# Mutating a minibinder against synaptotagmin-like protein 2

The site on synaptotagmin-like protein 2 posed a problem of mixed chemistry. Its strands and loops placed aromatic and aliphatic side chains among charged and polar groups. Covering a greasy surface releases water favorably, but burying a polar group without a partner carries a cost.

Target sequence: MDSSFCLPSPIGIFGCSIAKRGLAVGFHFLSFFSITGKKLPTTGEVHIWVKECLDLPLLRGSHLNSFVKCTILPDTSRKSRQKTRAVGKTASPVFNHTMVYDGFRPEDLTEACVELTVWDHYKLTNQFLGGLRIGFGTGKSYGTEVDWMDSTPEEVALWEKMVNSPNTWIEATLPLRMLLIAKISK

Starting binder, 63 residues: PKIKDIKDLEELKKELGLTDELFELFKSEYKGGGESKLREALEEHIEDDKYVDDIVKVFVAND

Folding the sequences together gives this model.
Amino acid sequence: MDSSFCLPSPIGIFGCSIAKRGLAVGFHFLSFFSITGKKLPTTGEVHIWVKECLDLPLLRGSHLNSFVKCTILPDTSRKSRQKTRAVGKTASPVFNHTMVYDGFRPEDLTEACVELTVWDHYKLTNQFLGGLRIGFGTGKSYGTEVDWMDSTPEEVALWEKMVNSPNTWIEATLPLRMLLIAKISK
Amino acid sequence: PKIKDIKDLEELKKELGLTDELFELFKSEYKGGGESKLREALEEHIEDDKYVDDIVKVFVAND
């Protein structure tokens, strides 16, 4: 599949290839009620399997050394950031990395957003290649209007399915999109 | 080469491995928001925050 960020021109036959940058992921909400059948603490875990990217752009000729960052928004303490190893020399890296976040109360599931961002590492610099914001897309979090709760319909569908299917892995391949860098979690 | 020894922005671009796009971003953030905005952008894109102070000094020296 060609790169998804270039639209056909109106005069079109010689226009841009449409790029598809994709990220294949799995989401798993572990609920203690579902596991034990007991009334235990009201928190669970979100597990995020970062499987692979598809068709990343070759920004610097054949060089590509990509990795994925994950954070849970809001991230006021800046403690939720995790990342994969970098995978070189391919536009379709396989990470096969599972990130685990604990302490999720049921009410947090409507307020949180998982931000996944893909980066190309070269020398001392990381170049943003695209991202996802997987949550309910409500524009709000914990009573506050926030720009980062902007999930697309496909991103919402993944999150909603995970929430409604506790203790079950939900897989999707989602198109990476350009997030405003100033709105990427700090 | 060591970042502290770099004297101009084009050499800095080369040594950091910046794309044109990212280099223009850093220049724009510095011009619009000074050291504070430049520092925020660098922390997002530079591999290790220990380099940030030295990079900022190169921008300041070329202002």
């Amino acid at each position: 599949m060609d790169s998804s960020f270039c639209l056909p021109s109106p005069i079109g036959i010689f226009g841009c290839s449409i790029a598809k940058r994709g990220l294949a992921v799995g989401f798993h909400f572990l609920s203690f009620f579902s596991i034990t059948g007991k009334k235990l603490p009201t928190t669970g875990e979100v597990h995020i399997w970062v499987k692979e990217c598809l068709d990343l752009p070759l920004l610097r000729g054949s060089h590509l050394n990509s990795f994925v960052k994950c954070t849970i928004l809001p991230d006021t303490s800046r403690k939720s950031r995790q990342k994969t190893r970098a995978v070189g020399k391919t536009a379709s890296p396989v990470f096969n990395h599972t990130m685990v976040y604990d302490g999720f109360r049921p009410e947090d599931l409507t307020e949180a957003c998982v931000e996944l961002t893909v980066w190309d590492h070269y020398k001392l610099t990381n170049q943003f290649l695209g991202g996802l914001r997987i949550g309910f897309g409500t524009g709000k979090s914990y009573g506050t209007e926030v720009d980062w709760m902007d999930s697309t319909p496909e991103e919402v569908a993944l999150w909603e399915k995970m929430v409604n299917s506790p203790n079950t892995w939900i897989e999707a391949t989602l198109p990476l999109r350009m997030l405003l860098i100033a709105k990427i979690s700090k | 080469p060591k970042i502290k020894d770099i004297k101009d922005l084009e050499e800095l671009k080369k040594e950091l491995g910046l794309t044109d796009e990212l280099f223009e971003l850093f220049k724009s953030e510095y011009k619009g928001g000074g050291e504070s905005k430049l520092r925020e952008a660098l922390e997002e894109h530079i591999e290790d925050d220990k380099y940030v102070d030295d990079i900022v000094k190169v921008f300041v020296a070329n202002d």

All structures and binding outcomes here came from computation, not from measurement. Each trial mutated the binder and was compared with the reference, the best design up to that point.

## The binder's edge along the target loop

At the start, binder L16 and E47 both made backbone hydrogen bonds with target L124, in an exposed loop. Binder H45 paired backbones with target N126 in the adjoining strand.

In trial 1, E15→D + E47→D was predicted to diminish binding. Binder E15, in helix 1, had only grazed target K123 and L124, while loop residue E47 had also hydrogen-bonded to target H121 and N126. Both mutations kept the charge but shortened its reach. The variant could not be placed reliably, leaving the responsible mutation unclear.

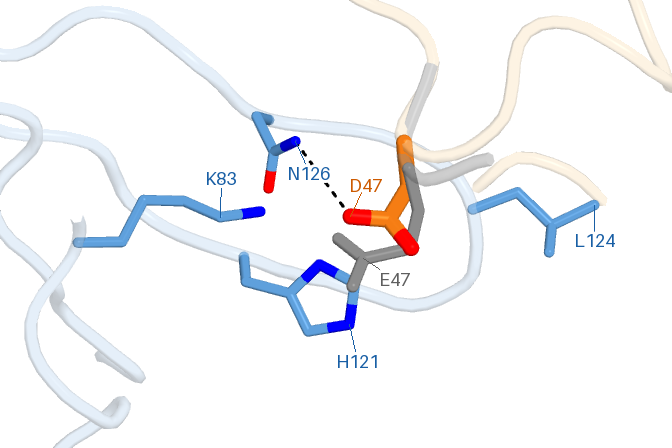
E47→D near target K83, H121, L124 and N126, with the old side chain gray, the new one orange and target residues blue. In every panel, a dashed line is a polar contact in that particular model; the text goes by what most predictions agree on, which may be fewer bonds.

Trial 2, Y51→W, ranked far worse. The tyrosine, in helix 4, had rested against target L124, and with tryptophan no dependable complex emerged. The larger ring may not have fitted beside that leucine.

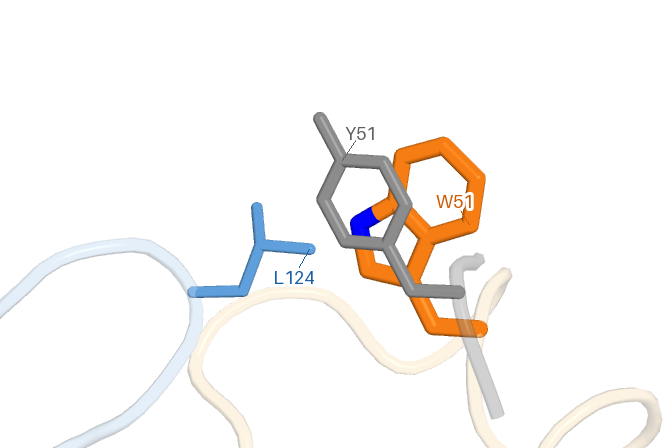
Y51→W beside target L124.

In trial 3, I3→K + L25→R + E40→K was predicted to be severely damaging. Binder I3, in a loop, and E40, in helix 3, had brushed target L124 and K186 respectively, while L25 in helix 2 had no consistent partner. The variant's placement was uncertain. Added positive charge may have repelled this lysine-rich site, or losing hydrophobic residues may have unsettled the binder's fold.

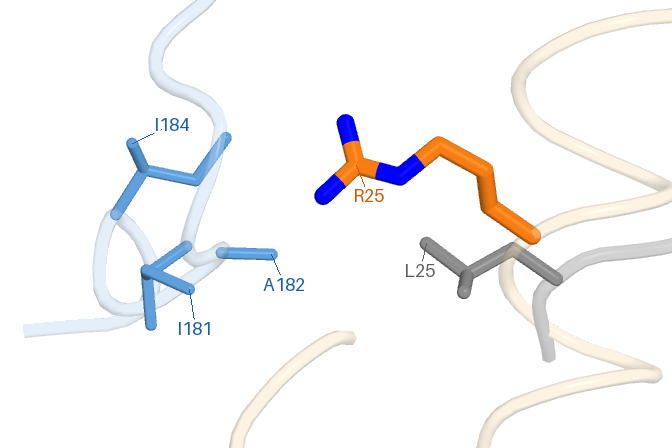
L25→R near target I181, A182 and I184.

With E40→A + H45→Y + E47→R in trial 4, the modelled interaction became much weaker. No credible arrangement preserved the bonds from binder H45, at the end of helix 3, and E47 to target N126. Charge reversal at 47 was a plausible cause, though it was not tested alone.

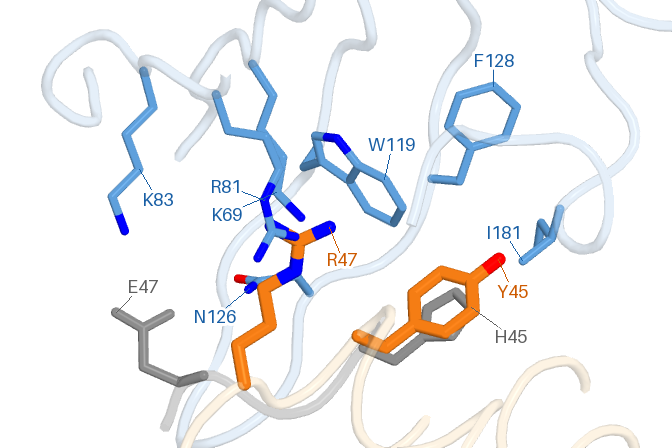
E47→R + H45→Y, overlaid on the reference pose, near target K83, W119 and N126.

Trial 5, L16→A + F23→L + I55→M, ranked better and became the reference. In helix 1, alanine kept the leucine's packing against target L124 and its backbone bonds to L124 and T125, suggesting that a long side chain was unnecessary. Binder positions 23 and 55, in helices 2 and 4, had no consistent target contact before or after. Binder E47 gained a salt bridge to target K83 but lost its H121 hydrogen bond and L124 packing. No single mutation could be credited.

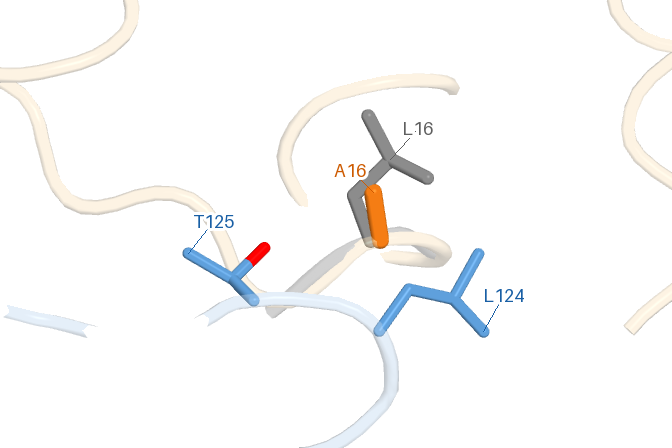
L16→A beside target L124 and T125.

In trial 6, E47→D alone was predicted to boost binding and was carried forward. Aspartate kept the hydrogen bond to target N126 but gave up the K83 salt bridge, H121 packing and L124 backbone bond. Meanwhile, binder H45 settled against target W119, and binder I46 against target T125. The shorter acid may have let this segment seat better. Trial 1 had included the same mutation, but alongside E15→D and in a different background, and either difference could have mattered.

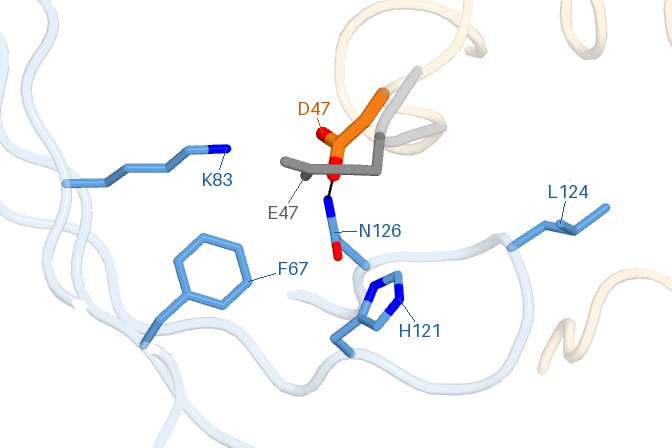
E47→D among target F67, K83, H121, L124 and N126.

## Helix 1, its adjoining loop and their partners

Trial 7, K14→V + L18→M, was predicted to be advantageous and gave the next reference. Binder position 14, in helix 1, kept its backbone hydrogen bond to target K123, while loop residue 18 loosened its contact with target T125. Binder A16 gained a backbone pairing with T125, and binder M55 now lay against target L124. The benefit seemed to come from these indirect adjustments.

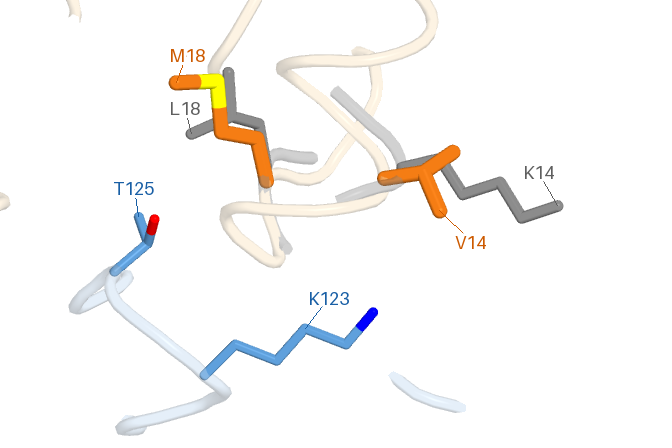
K14→V + L18→M near target K123 and T125.

Trial 8, V14→I + G17→P + K37→R, ranked much worse. Binder G17, in the loop after helix 1, had skimmed target Y122, K123 and T125, whereas K37 in helix 3 had no regular partner. The variant had no reliable binding position. Proline, which restricts the backbone and lacks an amide hydrogen, was a likely but unproven cause.

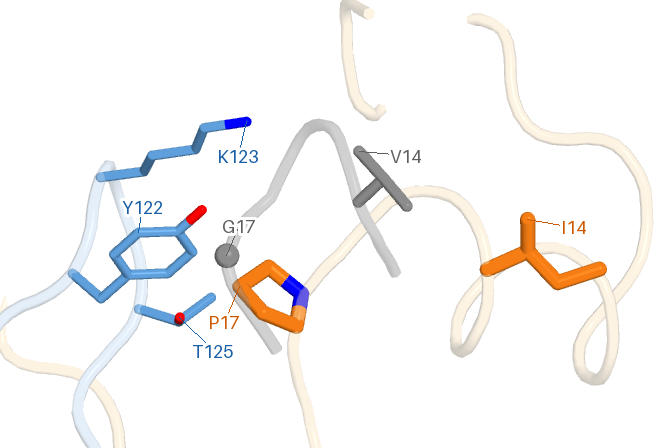
G17→P + V14→I near target Y122, K123 and T125.

In trial 9, G17→A + E40→I was predicted to diminish binding sharply. Binder position 40 lost a faint contact with target I184. The alanine pressed against target Y122 and K123 and made a backbone bond to T125, which binder L22 also contacted. However, binder V14 lost its bond to K123, and A16 lost its backbone pairing with L124 and T125. Even a methyl group at 17 may have displaced this edge, although the mutation was not isolated.

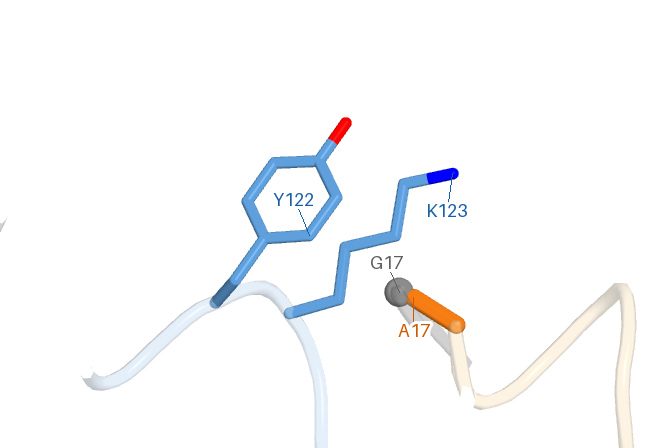
G17→A beside target Y122 and K123.

The modelled interaction for trial 10, E15→K + H45→G, was far weaker, and the complex was poorly defined. Binder E15 had lain near target K123, making repulsion possible after charge reversal. Binder H45 had covered target W119 and hydrogen-bonded to the N126 backbone. Glycine removed the ring and probably loosened the end of helix 3.

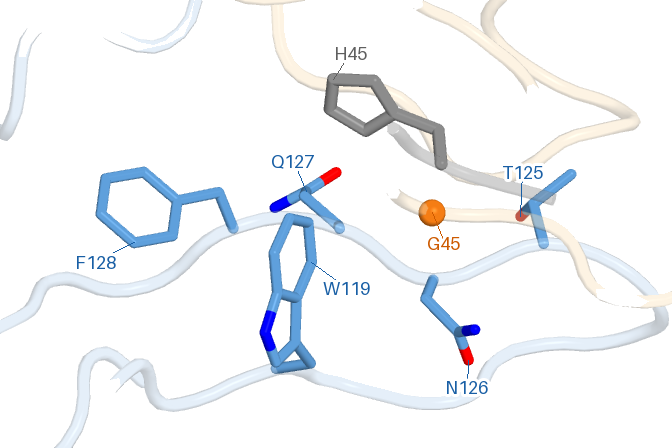
H45→G near target W119, T125, N126, Q127 and F128.

In trial 11, V14→W + A16→Q + M55→W was predicted to be strongly damaging. Binder V14 and A16 had bonded through their backbones to the target's K123–T125 stretch, and A16 and M55 had both touched L124. Every replacement was larger, so crowding could explain why no convincing complex formed.

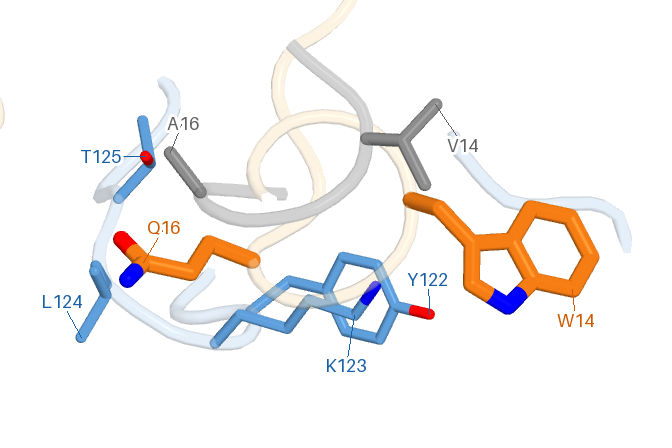
V14→W + A16→Q, overlaid on the reference pose, near target Y122, K123, L124 and T125.

## Helices 2 and 3 and the neighboring loop

Trial 12, E43→Q, was predicted to be tolerated, ranking about level with the reference, which was retained. Neither side chain at this helix 3 position held a consistent target contact, so the charge apparently mattered little.

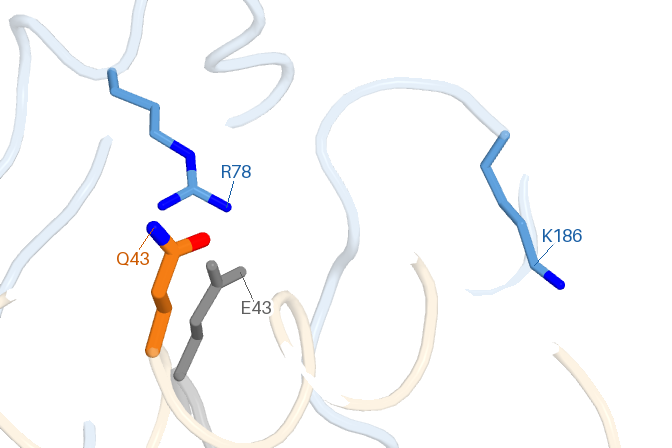
E43→Q near target R78 and K186.

With V14→K + E44→L + I46→V in trial 13, the modelled interaction became stronger, and the variant replaced the reference. Binder E44, in helix 3, had only grazed target K69 and W119, but leucine nestled against W119, I181, I184 and K186. Position 14 kept its backbone bond to target K123, while loop residue 46 eased away from T125. Binder L22 and L25 gained packing against target T125 and I181 respectively, and binder G17 bonded to target R60. Matching leucine to a largely hydrophobic patch was the likeliest explanation, though the mutations were not separated.

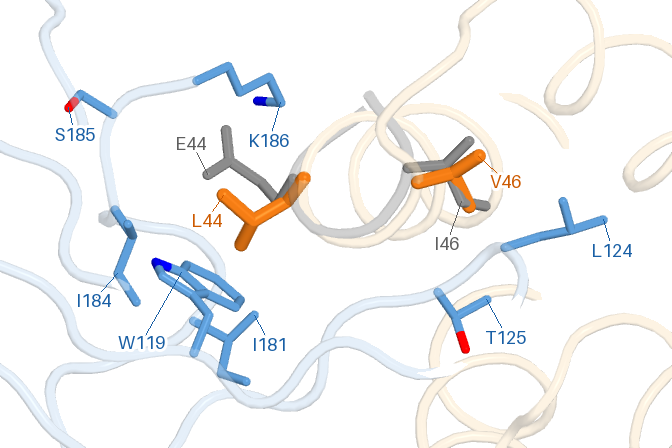
E44→L + I46→V near target W119, L124, T125, I181, I184 and K186.

Trial 14, L22→S, ranked far worse. The leucine, in helix 2, had lain against target T125, and the serine variant could not be positioned with confidence. A small polar side chain probably could neither fill that space nor support the surrounding helices.

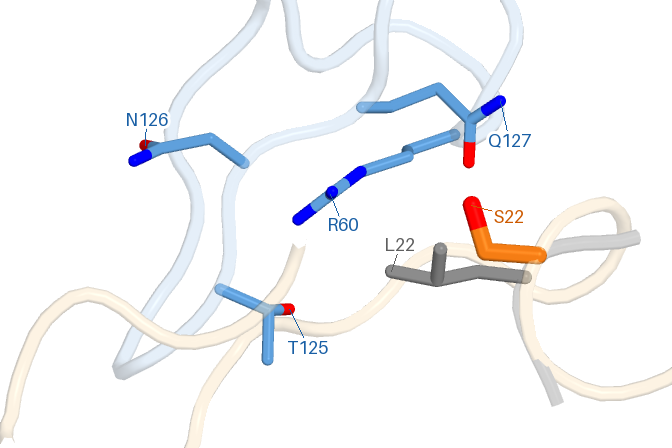
L22→S, overlaid on the reference pose, near target R60, T125, N126 and Q127.

In trial 15, L22→I + D47→N was predicted to diminish binding greatly. Isoleucine left target T125 and only brushed N126 and Q127. Asparagine exchanged the N126 hydrogen bond for bonds to the target's K123 and L124 backbone and packing against L124. Binder G17 lost its bond to target R60, and binder H45 came away from target W119. Either the altered branching or the lost charge could have shifted the interface.

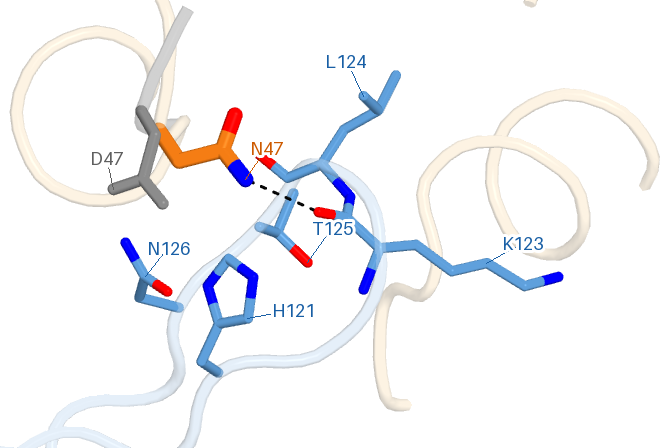
L22→I's companion mutation, D47→N, near target H121, K123, L124, T125 and N126.

## The complex as a whole

The best design came from trial 13. It ranked far better than the start and had a confidently predicted interface, carrying L16→A + L18→M + F23→L + E44→L + I46→V + E47→D + I55→M.

Final binder: PKIKDIKDLEELKKEAGMTDELLELFKSEYKGGGESKLREALELHVDDDKYVDDMVKVFVAND

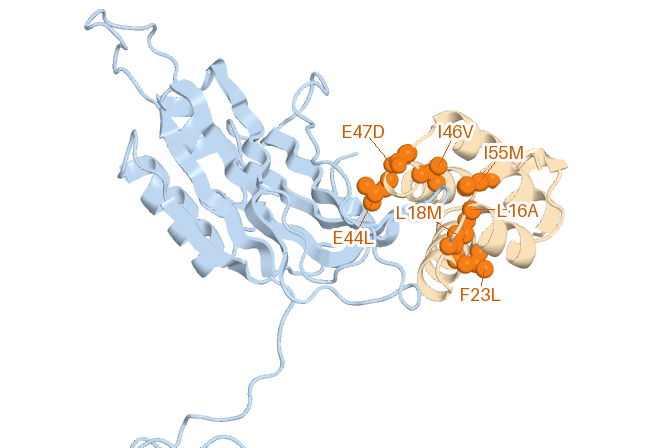
The final complex, with the target pale blue, the binder pale orange and side chains that differ from the start as orange spheres.

The predictions favored a binder that met the target's K123–N126 stretch with backbone hydrogen bonds from positions 14, 16, 17 and 45. Lysine or valine served at 14, alanine at 16 and glycine at 17. The preferred polar side chains were aspartate at 47, bonded to target N126, and threonine at 19, bonded to target Q127.

Around these bonds, the models favored fitted nonpolar contacts: binder I3, Y51 and M55 against target L124, and leucine at 22 against target T125. On the neighboring patch, they favored binder L44 and H45 against target W119, with L44 and L25 reaching target I181.

The clearest changes to avoid were tryptophan at 51 and serine at 22, each predicted to be very damaging alone. Evidence from combined mutations also argued, less firmly, against replacing G17 or H45, crowding target L124, removing the acid at 47, or adding positive charge at 3, 15, 25 and 40.